# Refining a minibinder against restriction endonuclease subunit R

The starting design is a three-helix, 65-residue minibinder whose first two helices lie against restriction endonuclease subunit R from Bacteroidota.

Target, possibly one domain of the subunit: MQISNKVQLLYSTYDFKIRQNKGDEIWDIIRRKWVKLTPEEWVRQHFVHYLITDCGFPAAWISVEKQIRVNGMQRRTDMVLYNQAGAPRIIVECKAESVRLDNTTFQQAANYNLTLQVPYLIITNGSHAMSAHIDREAGRFEMLEGLPPEILQKA

Starting binder: PGPGFFRRAFAKLLFILKYMNREERIATLKNRLEVFGDMIVKTEAVREEREEVMRLIEKLLREAE

Backbone model:
Amino acid sequence: MQISNKVQLLYSTYDFKIRQNKGDEIWDIIRRKWVKLTPEEWVRQHFVHYLITDCGFPAAWISVEKQIRVNGMQRRTDMVLYNQAGAPRIIVECKAESVRLDNTTFQQAANYNLTLQVPYLIITNGSHAMSAHIDREAGRFEMLEGLPPEILQKA
Amino acid sequence: PGPGFFRRAFAKLLFILKYMNREERIATLKNRLEVFGDMIVKTEAVREEREEVMRLIEKLLREAE
């Protein structure tokens, strides 16, 4: 039996807002503004809707492209998922679907995020995701077999 | 998933492919084939969708000739 550390994501149909303005734009329900529609942004907006619609995750606990302060350092992040206490719990990095997820890609992202005091990392290209628990004190990470369980919130 | 699920998923795929170059489209389609190939339940709808994706890849490869 082979254990996979890469999970498939089969999205529901979500109600996106798309408009044309010097190029196509998509409505970002977290930042409450129109942003340029790119393959990466398409993946990000799908994951946002997945969290809110399918996982019951509160929109108020999600940030997008925001600086966070960890250990006195400010760092711009792709997405951060917080808990009820306002602590950052999960970093989410979104890639265009053309990007293949593999151990090399994941190790690069995990090493980049080792300096943050955020215990989980998710990388997704829309069709798949890979996740890890990050142990900053030990300076290492451990791959998960699925998404971090904290994303599932009761409705 | 229902009968229209895969038709809607395919329409979304075609939409976002327009924002990619040829190499990115091929890579995306290959990644999507991995999803279908790994499914335990292989309904006719899944088989049809997989065939459509393969046809798109073949078309893109021929356009490079």

All structures and binding effects here are model predictions, so experiments might show otherwise.

Residues belong to the binder unless marked as the target's. On helix 1, K12, F15 and I16 gather around target W42, while Y19 hydrogen-bonds to target D24. Helix 2 runs along target E97 and S98, and helix 3 makes no steady contact. Each candidate is built from and compared with the reference, the best design so far.

## 1. I16→F and A27→K

I16 rests against target P39 and W42, and A27 against target S98. I'd call this pair a heavy loser for predicted binding. The candidate has no reliable bound position. Either larger side chain could crowd the interface, and neither is kept.

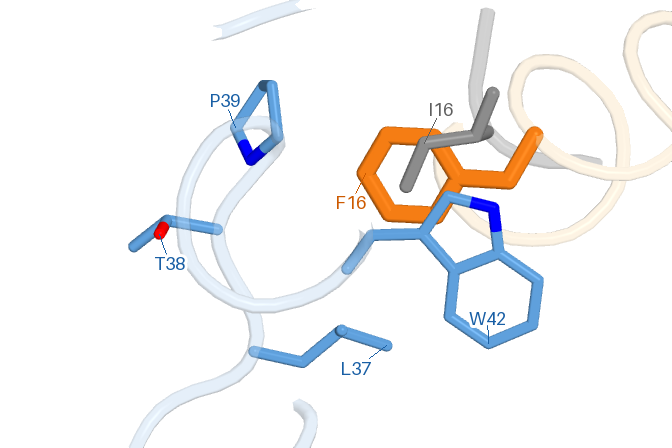
I16→F is shown near target L37, T38, P39 and W42, with the old side chain gray, the new one orange and target residues blue. Here and below, any dashes link polar atoms that lie close in one sampled model; the text follows the consensus of the predictions, so the two can differ.

## 2. E24→V and E34→P

On helix 2, E24 touches target S98, and E34 forms salt bridges with target K6 and R100. For this variant, computed affinity declines sharply. No convincing complex emerges. Proline lacks a backbone NH and may disrupt the helix, though E24→V could also be responsible.

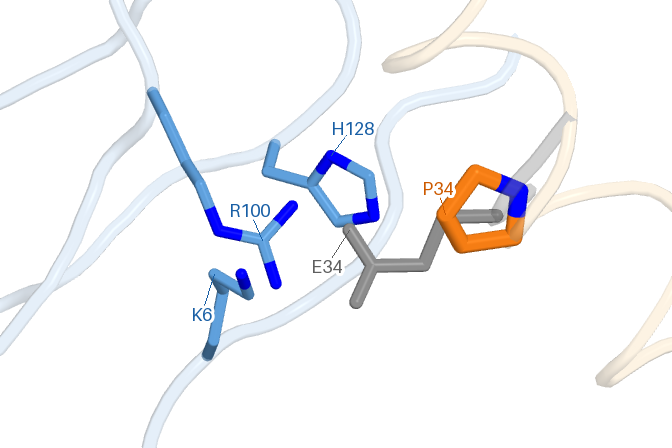
E34→P is overlaid on the reference pose near target K6, R100 and H128.

## 3. I40→K, E48→K and E49→D

Loop residue I40 and helix 3 residues E48 and E49 have no steady target contacts. In this mutant, predicted binding is enhanced, and it becomes the reference. The new side chains do not engage the target either, but V35 gains contact with target Y11 and E34 loses its bridge to target K6. Added positive charge might help; the contacts offer no clear explanation.

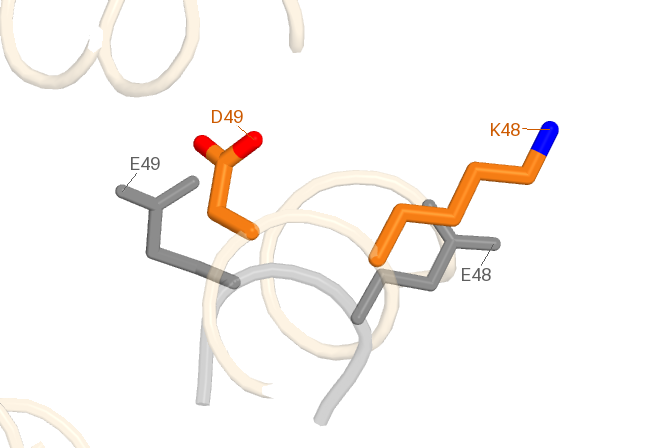
E48→K and E49→D are shown, with no target residue close enough to draw.

## 4. L56→A and A64→L

Both positions lie on helix 3, off the interface. This variant may well bind more tightly than the reference, according to the prediction, and both substitutions carry forward. Neither new residue settles against the target. However, N31 gains hydrogen bonds to target E97 and S127, and the V35 backbone bonds to target Q8, while F5, F6 and A9 leave target Y11. Repacking within the binder may shift how it sits.

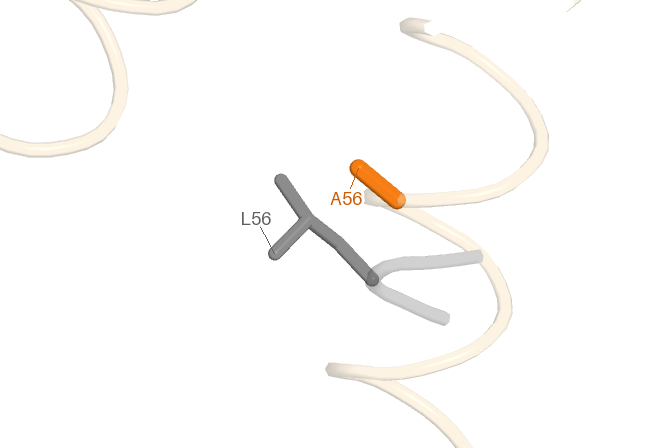
L56→A is shown with the old binder overlaid on the new pose and no target residue nearby.

## 5. Y19→H, A27→T and N31→G

Y19 bonds to target D24 and lies against target L37 and P39. A27 touches target S98, and N31 bonds to target E97 and S127. I'd call this set neutral for predicted binding, so the reference stays. H19 and T27 preserve their predecessors' contacts, suggesting that another polar ring can serve at 19. G31 loses its bonds, perhaps offset by new ones from K12 to the target backbone.

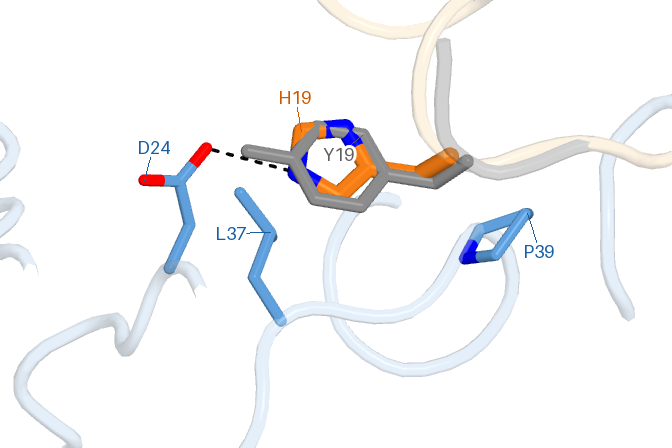
Y19→H appears beside target D24, L37 and P39.

## 6. V35→E and D38→E

On helix 2, V35 meets target Q8 through packing and a backbone hydrogen bond, while D38 has no steady partner. For this variant, modelled affinity declines. E35 instead bonds to target S127 and touches target H128, and E38 stays unengaged. N31 loses its bond to target S127, so the acid at 35 may merely displace existing interactions.

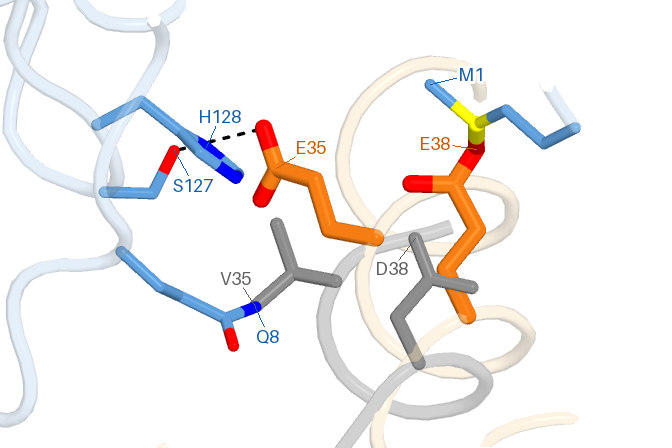
V35→E and D38→E are drawn with target M1, Q8, S127 and H128.

## 7. F15→I, I16→Q and R32→W

F15 nestles among target I18, L37 and W42, I16 meets target P39 and W42, and R32 forms a salt bridge with target E97. In this mutant, predicted binding is greatly diminished. The binder cannot be placed with confidence. Losing a ring and adding an amide probably spoils the hydrophobic fit, although bulky W32 may contribute.

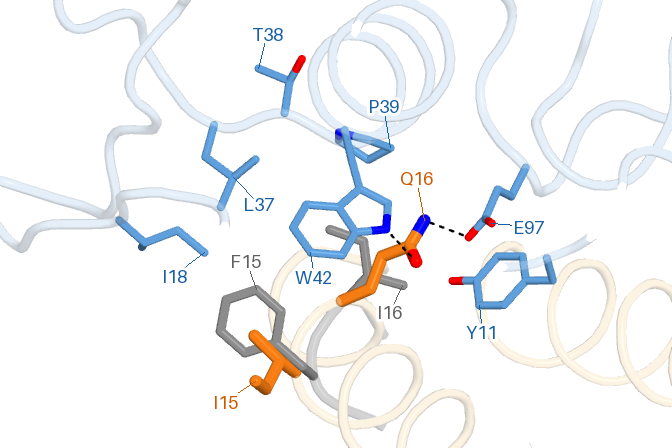
F15→I and I16→Q appear with target Y11, I18, L37, T38, P39, W42 and E97.

## 8. F15→S, Y19→F and A27→I

F15 and Y19 both cover target L37, Y19 bonds to target D24, and A27 touches target S98. The prediction is that this variant may well bind far less tightly than the reference. Its placement is uncertain. Serine offers little hydrophobic surface and phenylalanine lacks tyrosine's hydroxyl, so helix 1 plausibly loses two holds at once.

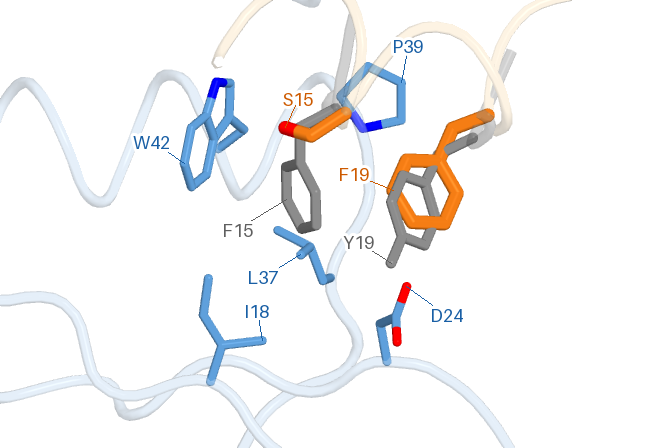
F15→S and Y19→F are shown among target I18, D24, L37, P39 and W42.

## 9. R32→Y and M39→E

R32 pairs with target E97, and loop residue M39 leans on target L10. I'd call this pair a loser for predicted binding. Y32 touches target Y11 and hydrogen-bonds to target E97, while E39 bonds to target Q8. These contacts may not repay the cost of drawing a new acid partly out of water.

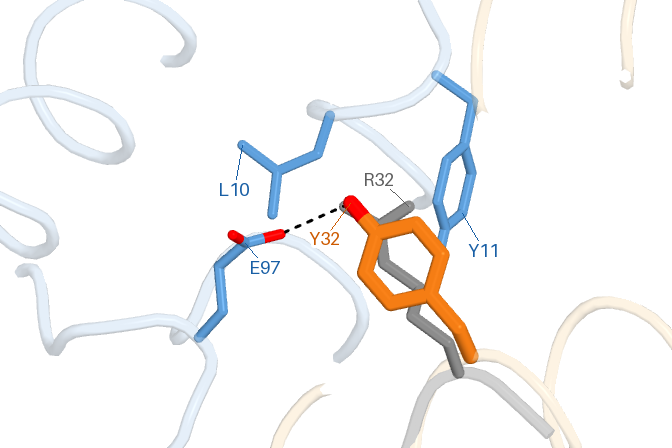
R32→Y appears beside target L10, Y11 and E97.

## 10. K12→Y and E24→N

K12 lies against target W42, and E24 against target S98. For this variant, computed affinity falls steeply. Yet both contacts survive, and Y12 also reaches target T13. The contacts do not explain the drop, though both substitutions remove a charge that might matter.

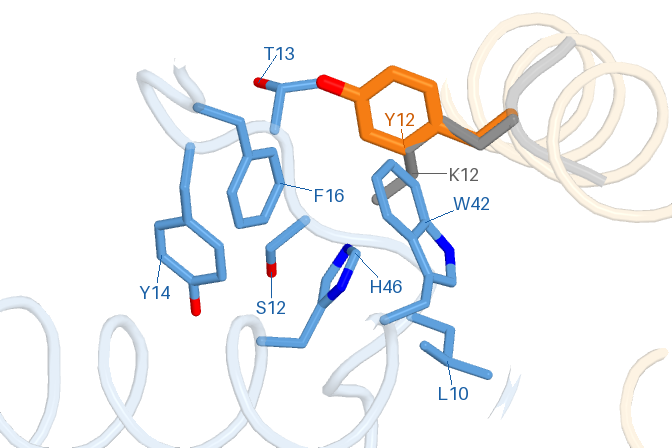
K12→Y is drawn with target L10, S12, T13, Y14, F16, W42 and H46.

## 11. R8→K, E24→K and N31→I

R8 on helix 1 grazes target T13, E24 touches target S98, and N31 bonds to target E97 and S127. In this mutant, modelled binding is much diminished. K8 and K24 keep the old contacts, while I31 lies against target S98 and R100. Candidate 5 tolerates losing the N31 bonds, so isoleucine's bulk or the charge reversal at 24 seems a likelier cause.

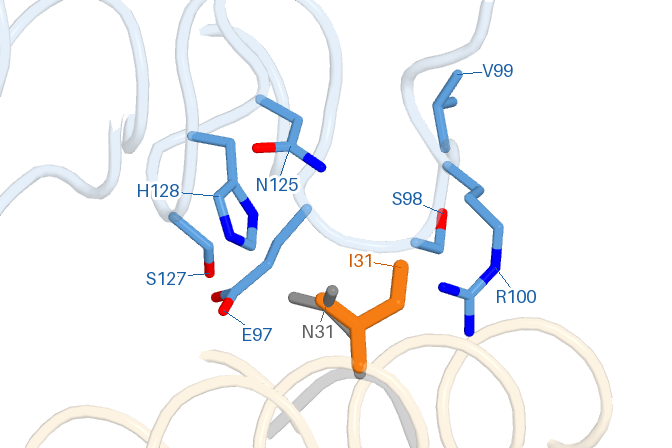
N31→I appears with target E97, S98, V99, R100, N125, S127 and H128.

## 12. A27→Q and R32→E

A27 touches target S98, and R32 makes its salt bridge with target E97. As modelled, this variant may well bind as tightly as the reference, which is retained. Q27 keeps its contact. E32 sits near the like charge of target E97 but bonds to target Y11, which F5 and A9 now touch too. These gains may compensate, suggesting that the salt bridge is replaceable.

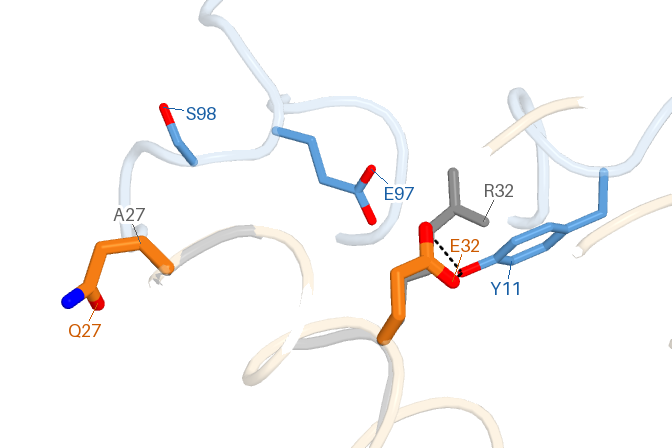
A27→Q and R32→E are shown with target Y11, E97 and S98.

## 13. F15→Y and R32→N

F15 occupies the patch formed by target I18, L37 and W42, and R32 pairs with target E97. I'd call this combination a loser for predicted binding. Y15 keeps the packing and adds a hydrogen bond to target D24, while N32 bonds to target Y11 and E97. Since position 32 can tolerate change, burying a hydroxyl at 15 is a plausible cost, though it is not isolated.

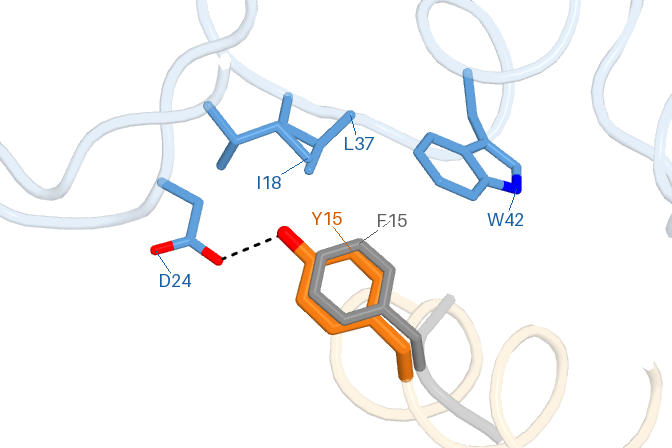
F15→Y appears among target I18, D24, L37 and W42.

## 14. I16→F and M20→I

I16 and loop residue M20 both touch target P39, with I16 also on target W42. For this variant, expected affinity declines severely. The replacements keep those contacts, but F15 loses target L37, and Y19 loses its bond to target D24 and its contact with target P39. The larger ring may push its neighbours away, which would also fit candidate 1.

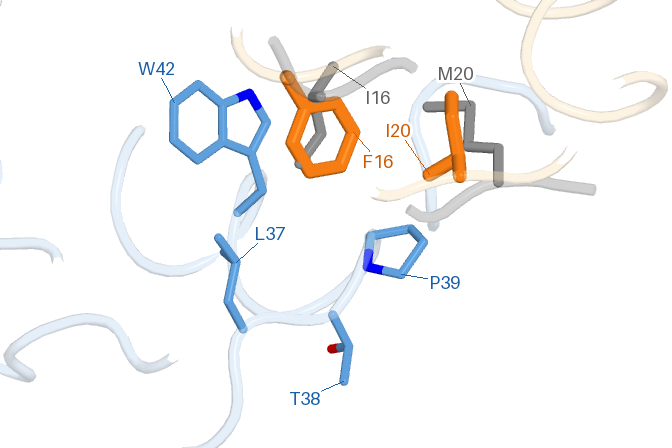
I16→F and M20→I are drawn with target L37, T38, P39 and W42.

## 15. I16→L, Y19→E and R32→I

I16 and Y19 share target P39, Y19 bonds to target D24, and R32 pairs with target E97. In this mutant, predicted binding is drastically diminished. There is no trustworthy pose to inspect. Replacing a ring with an acid near target D24 could cause repulsion, and leucine may fit differently from isoleucine.

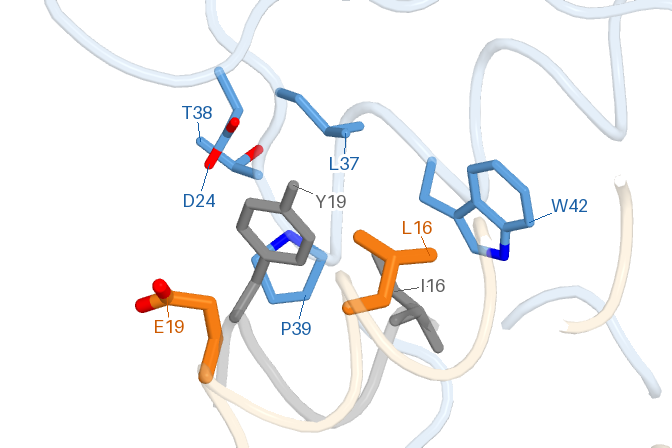
I16→L and Y19→E appear with target D24, L37, T38, P39 and W42.

## 16. F5→S and E24→K

F5 on helix 1 covers target L10, and E24 meets target S98. Going by the prediction, this variant may well bind much less tightly than the reference. It finds no dependable binding position. Losing the ring may hurt, but every candidate that replaces E24 fares badly, which casts suspicion on that change.

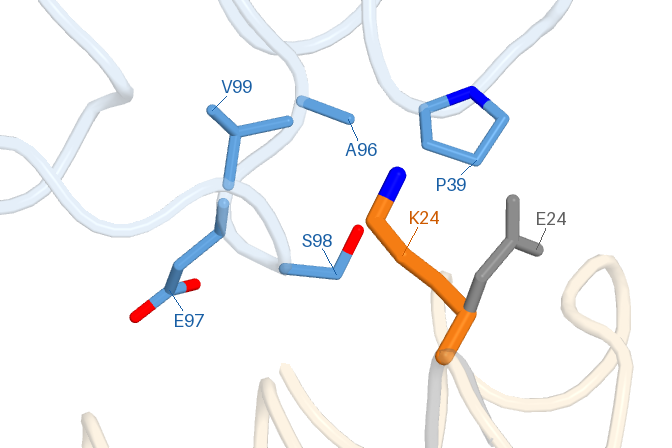
E24→K is overlaid on the reference pose near target P39, A96, E97, S98 and V99.

## 17. R8→F, K12→R and V35→D

R8 brushes target T13, K12 rests on target W42, and V35 holds target Q8. I'd call this set a loser for predicted binding. F8 remains peripheral, and R12 adds contact with target H46. D35 turns to target S127 and H128, while N31 loses its bond to target S127. The echo of candidate 6 suggests that an acid suits position 35 poorly.

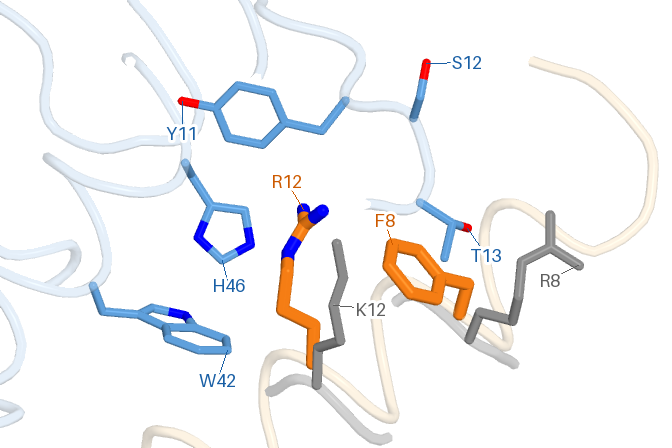
R8→F and K12→R are shown with target Y11, S12, T13, W42 and H46.

## The resulting design and what the target wants

Candidate 4 is the best overall, with far better predicted binding than the start and a confidently modelled interface. It carries I40→K, E48→K, E49→D, L56→A and A64→L.

Final binder: PGPGFFRRAFAKLLFILKYMNREERIATLKNRLEVFGDMKVKTEAVRKDREEVMRAIEKLLRELE

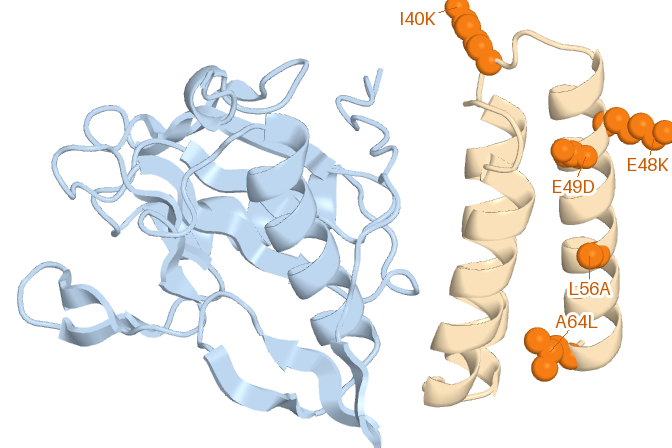
The final complex shows the target in pale blue, the binder in pale orange and the substituted side chains as orange spheres.

The predictions favor a closely fitted hydrophobic face over target I18, L37, P39 and W42: phenylalanine at 15, isoleucine at 16, and a ring at 19 that can hydrogen-bond to target D24, flanked by K12 and M20. On helix 2, they favor keeping E24 by target S98 and a small nonpolar residue at 35. T28 contacts target E97 and S98 but is untested, while positions 27, 31 and 32 accept some changes.

They disfavor extra bulk at 16, polar groups at 15, acids at 19, 35 or 39, and proline at 34, although each lesson is inferred from grouped substitutions. The predicted gains come from preserving the contact residues and adjusting the loop and helix behind them.